Biochemist: A tryptophan sits on a helix at this binding site, with an aspartate a turn away. The target is a DUF2285 domain-containing protein from Mesorhizobium, and the binder is a nanobody, numbered sequentially rather than by an antibody scheme.

Target: MPEIPPYEDSPPNVDAITDYDWRHRITYLRLFDAARDGADWREAVEIIFGFDVDAHPERAKRIYDSHLARARWMSEVGYRYLVQGRFVQ

Starting nanobody: QVQLQESGGGLVQAGGSLRLSCAASGRIDGNYFIGWFRKAPGKEREFVAAISLEFGTTYYADSVKGRFAFSRDNAKNTVYLQMNSLKPEDTAVYYCVALNFDFTSGSEIKVSVYWGQGTQVTVSS

Predicted structure:
């Protein structure tokens, strides 16, 4: 499995793609796929982030929720750009 | 750079179907979207549909939901827009558009936009 890049408890929450997002694009895809397939969030955090959920359950939940929310935003970013006209030719 | 080729337009009677295709060639990296806009005489260019190639998520304008559907050929970077239950109001030139997010800049993400030449769809009553 690919090695996860260094990560924070939460990605930047801004309305633009960031360098953090680029470094973690595979992480986002894996989270998106896992959620779509109904995987247990604890298992997803342990497998995808290599994080010990039992040792730090509240932090694990923050990592999961924030990165999954960002992954969903990333799945929509092109649509947002298209409908908002936020691109330059 | 990316080049887009649309095909599948034509003349069809109301209630009929057409399948548009959009084939992308050239280098495609990162988070990539293919969409369709349409332009009818006297109207503004209108969003029709989009698909995230990486995530598989689809988006449709309300006016086409339930009638239009994406499919794709993963091997060829080609998406298809199946247009069913066509109405005279769907008459327009349909443009494929591709958005590519260039992440090589580090602190600034450049969005590159590529447009096809357009394909005419004419729906007669």
């Amino acid at each position: 499995m690919p090695e996860i890049p260094p990560y924070e408890d939460s990605p930047p929450n801004v309305d633009a793609i960031t360098d953090y997002d680029w470094r973690h694009r595979i992480t986002y895809l894996r989270l998106f796929d896992a959620a779509r397939d109904g995987a247990d969030w604890r298992e997803a955090v342990e497998i995808i982030f290599g994080f010990d959920v039992d040792a730090h359950p509240e932090r694990a939940k923050r990592i999961y929720d924030s990165h999954l929310a960002r992954a969903r935003w990333m799945s929509e970013v092109g649509y947002r750009y298209l409908v908002q006209g936020r691109f330059v030719q | 750079q990316v080049q887009l080729q649309e095909s599948g337009g034509g003349l069809v009677q109301a209630g009929g179907s057409l399948r548009l295709s959009c084939a992308a060639s050239g280098r495609i990296d990162g988070n990539y979207f293919i969409g369709w806009f349409r332009k009818a005489p006297g109207k503004e260019r209108e969003f029709v549909a989009a698909i995230s190639l990486e995530f598989g998520t689809t988006y449709y304008a309300d006016s086409v939901k339930g009638r239009f559907a994406f499919s794709r050929d993963n091997a060829k970077n080609t998406v298809y827009l199946q247009m069913n239950s066509l109405k005279p109001e769907d008459t327009a030139v349909y443009y494929c558009v591709a958005l590519n997010f260039d992440f090589t800049s580090g602190s600034e993400i450049k969005v590159s936009v590529y447009w096809g030449q357009g394909t005419q769809v004419t729906v007669s009553s």

Structural biologist: The structures and the effects of mutations are all computed predictions, judged at the interface, rather than measurements. That tryptophan is the target's W22, and it meets the nanobody's CDR3. CDR1 and CDR2 lie along the target around M74 and S75, while framework aromatics cover target Y79, L82, V83 and F87.

Biochemist: The first design has F55->I, Y59->V and V97->L. F55 rests against target L29, F32, M74 and S75. Y59 hydrogen-bonds to the target's S75 backbone and touches E76 and Y79, and V97 grazes target L82. Do these mutations leave predicted binding unchanged?

Structural biologist: No, it falls sharply. No reliable pose emerges, so there are no new contacts to read. Removing two well-connected rings is a plausible cause.

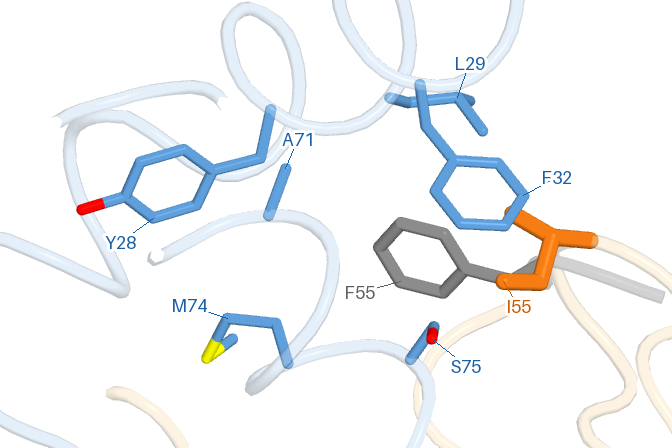
F55->I laid onto the earlier pose near target L29, F32 and M74, with the old side chain gray, the new one orange and target residues blue. Throughout, dashed lines are the polar contacts of just the one model drawn; only those that persist from model to model count as bonds in the text.

Biochemist: Binder F103 lies against target W22. True or false: F103->R would boost predicted affinity.

Structural biologist: True, it goes up. Arginine keeps the W22 contact and adds a salt bridge to target D19, and binder D102 also reaches W22. Arginine probably suits this spot because it can lie along a ring while pairing with an acid. This becomes the working design, the base for further mutations.

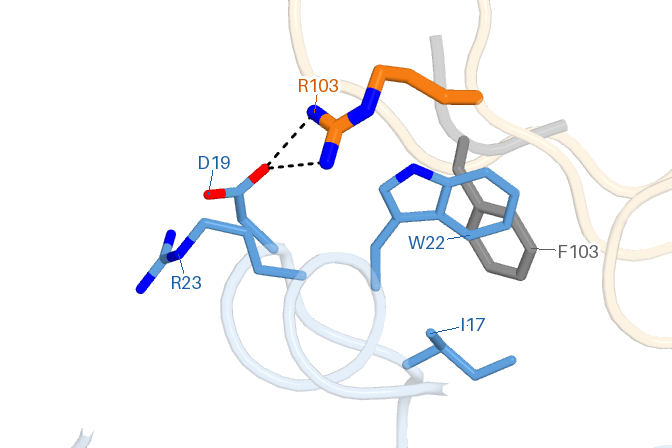
F103->R beside target D19 and W22.

Biochemist: Binder F101 touches target I17, V77, G78 and Y81. Is modelled binding better after F101->S, or not?

Structural biologist: Not better. It's worse. Serine gives up those contacts and only brushes target W22. It seems too small and polar to cover that largely hydrophobic patch, so F101 stays.

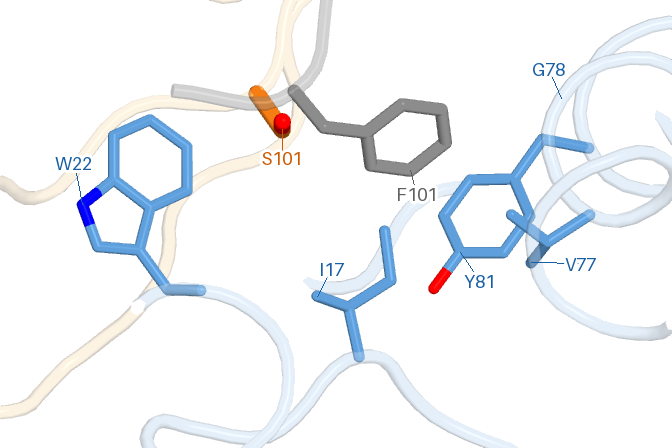
F101->S among target I17, V77, G78 and Y81.

Biochemist: Next come F33->V, S52->N and V111->I. F33 spans target S75 through G78, S52 grazes target S75, and V111 meets target Y81. Is computed binding unchanged?

Structural biologist: No, it goes up. On the target, V33 touches only G78, N52 skims M74 and S75, and I111 keeps Y81. Binder T57 gains contact with target F32 and a hydrogen bond to the S75 backbone. A smaller residue 33 may let CDR2 settle closer, but no mutation is tested alone. All three join the working design.

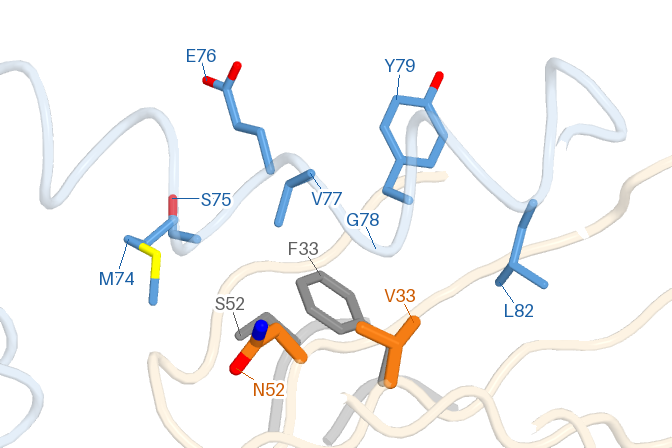
F33->V and S52->N along target M74 through Y79.

Biochemist: Now N31->W, N52->Y and V97->W. N31 and N52 lightly touch target M74, N52 also skims S75, and V97 sits against target L82. True or false: these would raise expected affinity.

Structural biologist: False; it drops steeply, and the nanobody cannot be placed with confidence. Three bulky rings may be more than these spaces can hold.

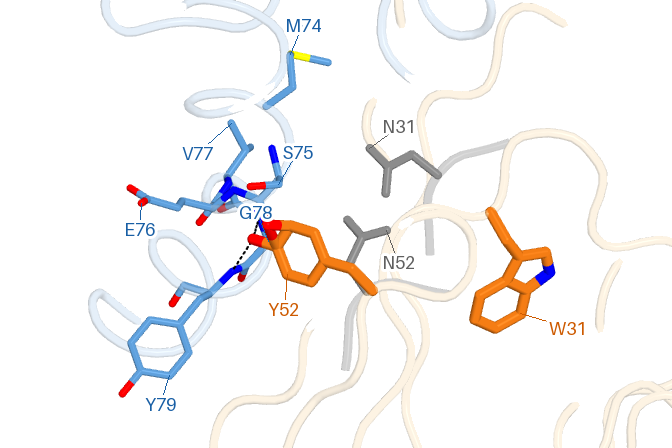
N52->Y and N31->W near target M74, S75 and G78.

Biochemist: Binder L99 contacts target L82, R103 engages target D19 and W22, and S107 just reaches D19. Is predicted binding better after L99->F, R103->K and S107->T?

Structural biologist: No, it's far worse, with no dependable pose. The mutations look conservative, but phenylalanine needs more room and lysine lacks arginine's flat, charged head. Their effects can't be separated.

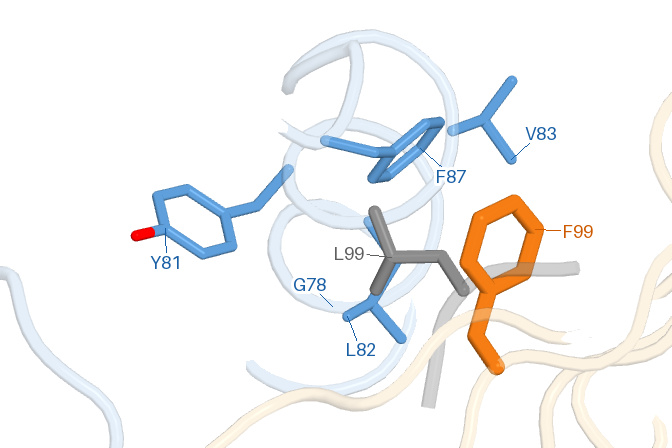
L99->F near target G78, L82 and F87.

Biochemist: Binder F55 now nestles among target Y28, L29, F32, M74 and S75. Does F55->W leave modelled binding unchanged?

Structural biologist: No, it goes down a long way. Tryptophan keeps all those neighbors and adds target A71, so the contacts don't explain the loss. Perhaps the larger ring fits with strain.

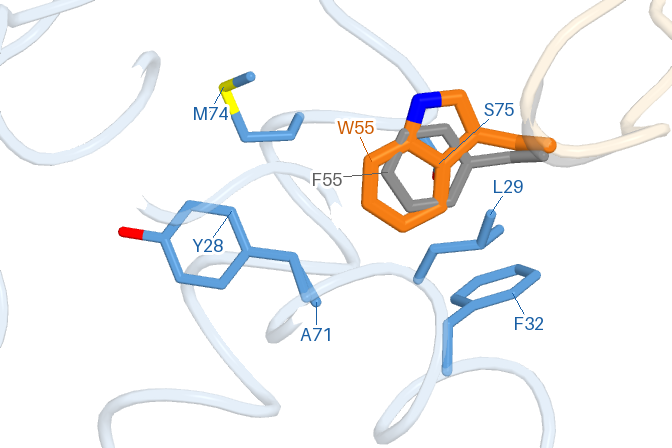
F55->W among target Y28, L29, F32 and A71.

Biochemist: Take T57->G, Y59->G and R103->L. T57 and Y59 both hydrogen-bond to the target's S75 backbone, and between them cover its F32, E76 and Y79. R103 holds target D19 and W22. True or false: computed affinity rises.

Structural biologist: False; it falls heavily, and no convincing pose remains. Glycines cannot make those side-chain hydrogen bonds and leucine cannot form a salt bridge, so several anchors probably go at once.

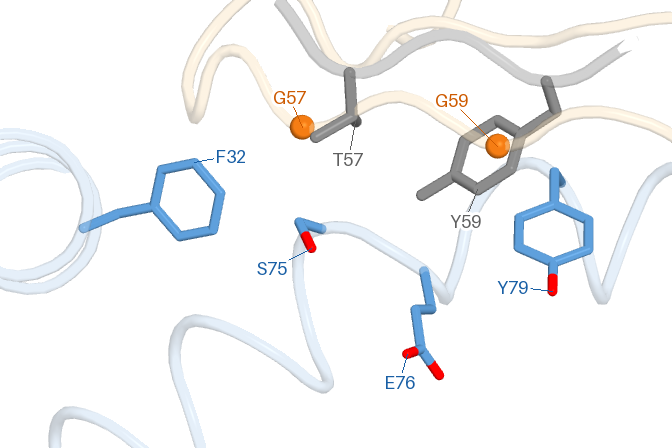
Y59->G and T57->G near target F32, S75 and Y79.

Biochemist: Binder E54 forms a salt bridge with target R25, Y59 meets target S75, E76 and Y79, and I109 lies on target I17 and W22. Is predicted binding better after E54->D, Y59->L and I109->N, or not?

Structural biologist: It's much worse, and the pose shifts. D54 keeps the salt bridge, but L59 retains only target Y79, and N109 has no stable partner. The lost hydrogen bond and hydrophobic cover are the likelier causes.

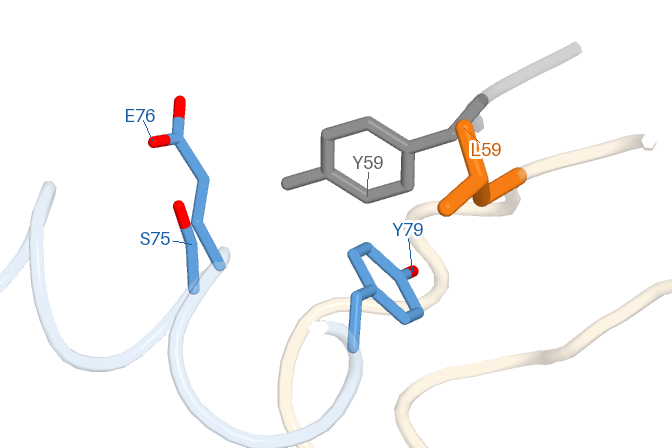
Y59->L beside target S75, E76 and Y79.

Biochemist: What about E54->L, F55->Q and R103->Y? E54 pairs with target R25, F55 fills the target's L29 and F32 patch, and R103 pairs with target D19. Does expected binding stay the same?

Structural biologist: No, it drops greatly, without a trustworthy pose. A polar amide in a hydrophobic patch and the removal of salt bridges could each contribute.

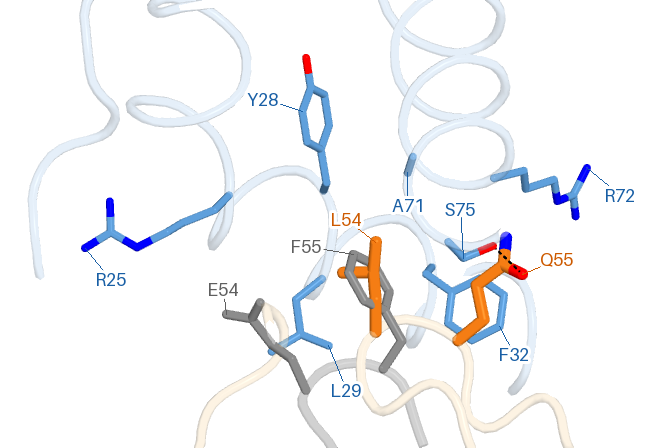
F55->Q and E54->L near target R25, L29 and F32.

Biochemist: Binder S107 makes glancing contact with target D19. True or false: S107->G would boost modelled affinity.

Structural biologist: False; it stays about level. Glycine still grazes D19, and binder I109 picks up target T18. The serine hydroxyl apparently adds little. The working design stays as it is.

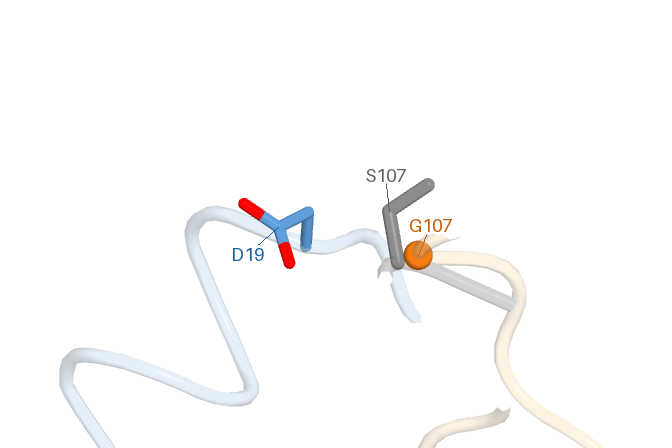
S107->G beside target D19.

Biochemist: Then E54->L, N100->R and S107->G together. E54 has its salt bridge to target R25, N100 has no consistent target contact, and S107 skims target D19. Is computed binding better, or not?

Structural biologist: Better, yes. L54 lies against target R25 and L29, R100 finds no steady partner, and G107 still skims D19. Binder N31 gains target W22, while F101 lets go of target V77 and G78. Hydrophobic contact at 54 may be worth more than the salt bridge, though N100->R could act indirectly. All three enter the working design.

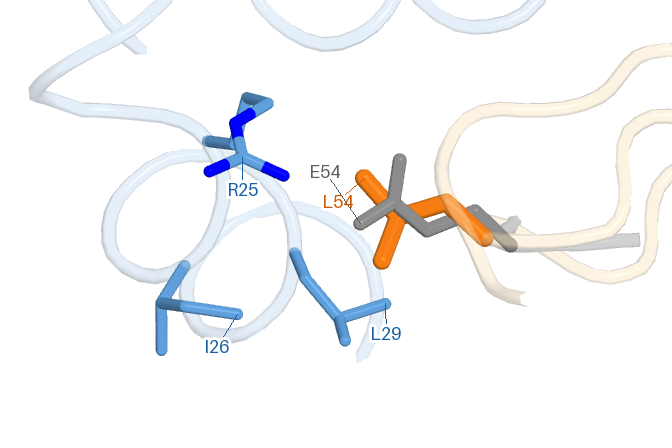
E54->L beside target R25, I26 and L29.

Biochemist: Binder N31 now touches target W22 and hydrogen-bonds to R25. D102 brushes target W22, and I111 contacts target Y81 and F87. Do N31->T, D102->S and I111->L leave predicted binding unchanged?

Structural biologist: No, it goes down. T31 and S102 lose steady contact, and L111 keeps only Y81. Binder Y32 gains a hydrogen bond to the target's M74 backbone, but the gains elsewhere seemingly don't cover the losses.

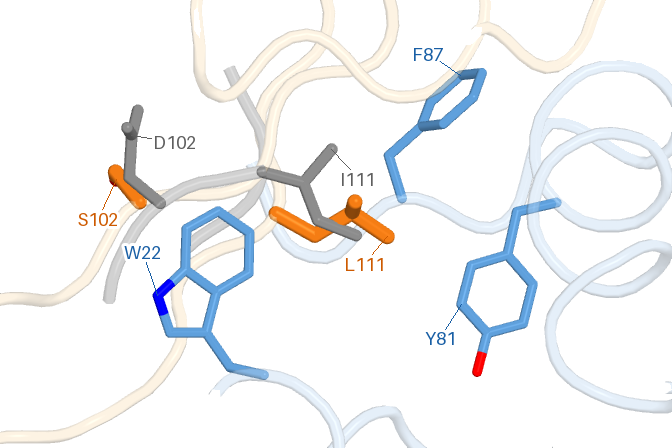
I111->L and D102->S with target W22, Y81 and F87.

Biochemist: Binder F55 still sits among target Y28, L29, F32, M74 and S75. True or false: F55->M would raise expected affinity.

Structural biologist: False; it goes down. Methionine trades target M74 for A71, and binder T57 loses its hold on target F32 and S75. Since tryptophan also does worse, the patch seems to prefer phenylalanine's particular size and shape.

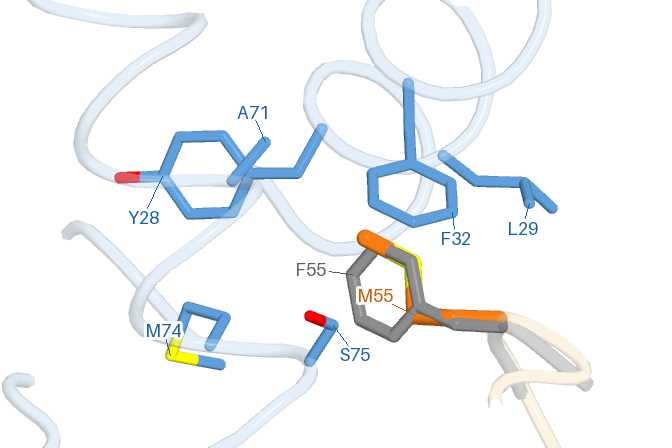
F55->M among target L29, F32, A71 and M74.

Biochemist: Binder G35 grazes target L82, L54 meets target R25 and L29, and L99 touches target G78, L82 and F87. Is modelled binding better after G35->L, L54->M and L99->F?

Structural biologist: No, far worse. The pose moves: L35 presses on target L82, M54 keeps only R25, and F99 has no stable contact. Added bulk near L82 may push the partners out of register. Both designs with L99->F fare badly, though neither isolates it.

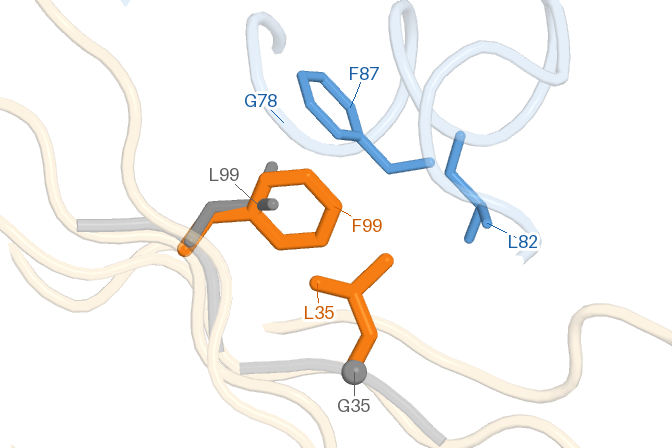
L99->F and G35->L near target G78, L82 and F87.

Biochemist: Binder F101 now rests only on target I17. Does F101->W leave computed binding unchanged?

Structural biologist: Yes, essentially unchanged. Tryptophan also rests on I17, apparently tolerated but with no new partner. The working design keeps F101.

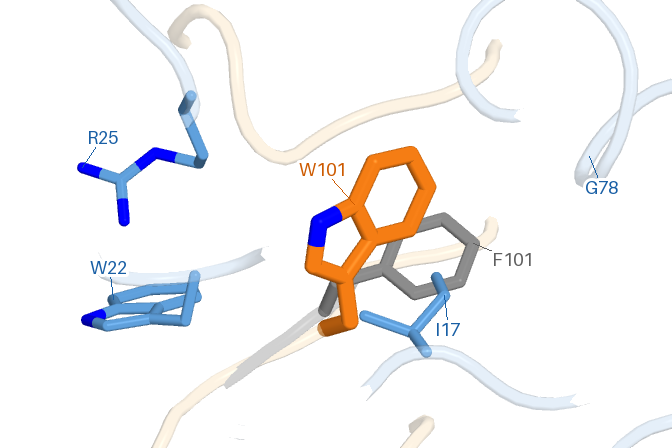
F101->W near target I17 and W22.

Biochemist: Which design comes out best overall?

Structural biologist: The one carrying F33->V, S52->N, E54->L, N100->R, F103->R, S107->G and V111->I. Its predicted binding is far better than the starting nanobody's, and its interface is modelled with confidence.

Final nanobody: QVQLQESGGGLVQAGGSLRLSCAASGRIDGNYVIGWFRKAPGKEREFVAAINLLFGTTYYADSVKGRFAFSRDNAKNTVYLQMNSLKPEDTAVYYCVALRFDRTSGGEIKISVYWGQGTQVTVSS

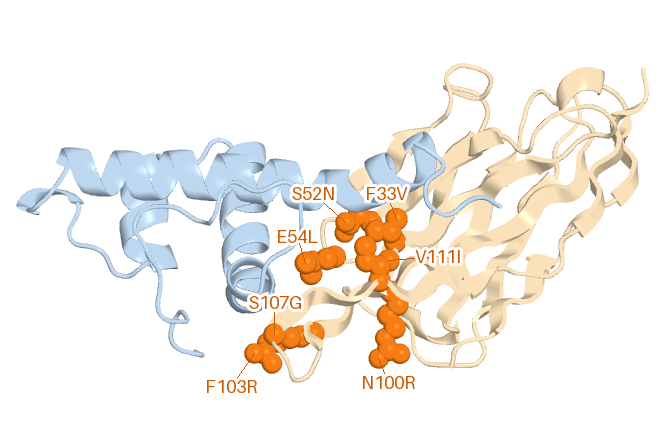
The whole final complex, with the target pale blue, the binder pale orange and side chains that differ from the start as orange spheres.

Biochemist: So what does this target want from a binder?

Structural biologist: The single mutations give the clearest guidance. The predictions favor arginine at binder 103, pairing with target D19 while lying on W22. They favor phenylalanine at 55, against target Y28, L29, F32 and M74, and an aromatic ring at 101 beside target I17.

With less certainty, since these positions change only in groups, they favor T57 and Y59 for hydrogen bonds to the target's S75 backbone. They also favor aliphatic side chains: V33 at target G78, L54 at target R25 and L29, L99 at target L82, I109 at target I17 and W22, and I111 at target Y81 and F87. Framework F37, F47 and W115 cover target Y79, L82, V83 and V88, though no design varies them.

The predictions argue against tryptophan or methionine at binder 55 and serine at 101. They also disfavor combinations that remove the binder's Y59 or add bulk at 35, 97 or 99, facing target L82.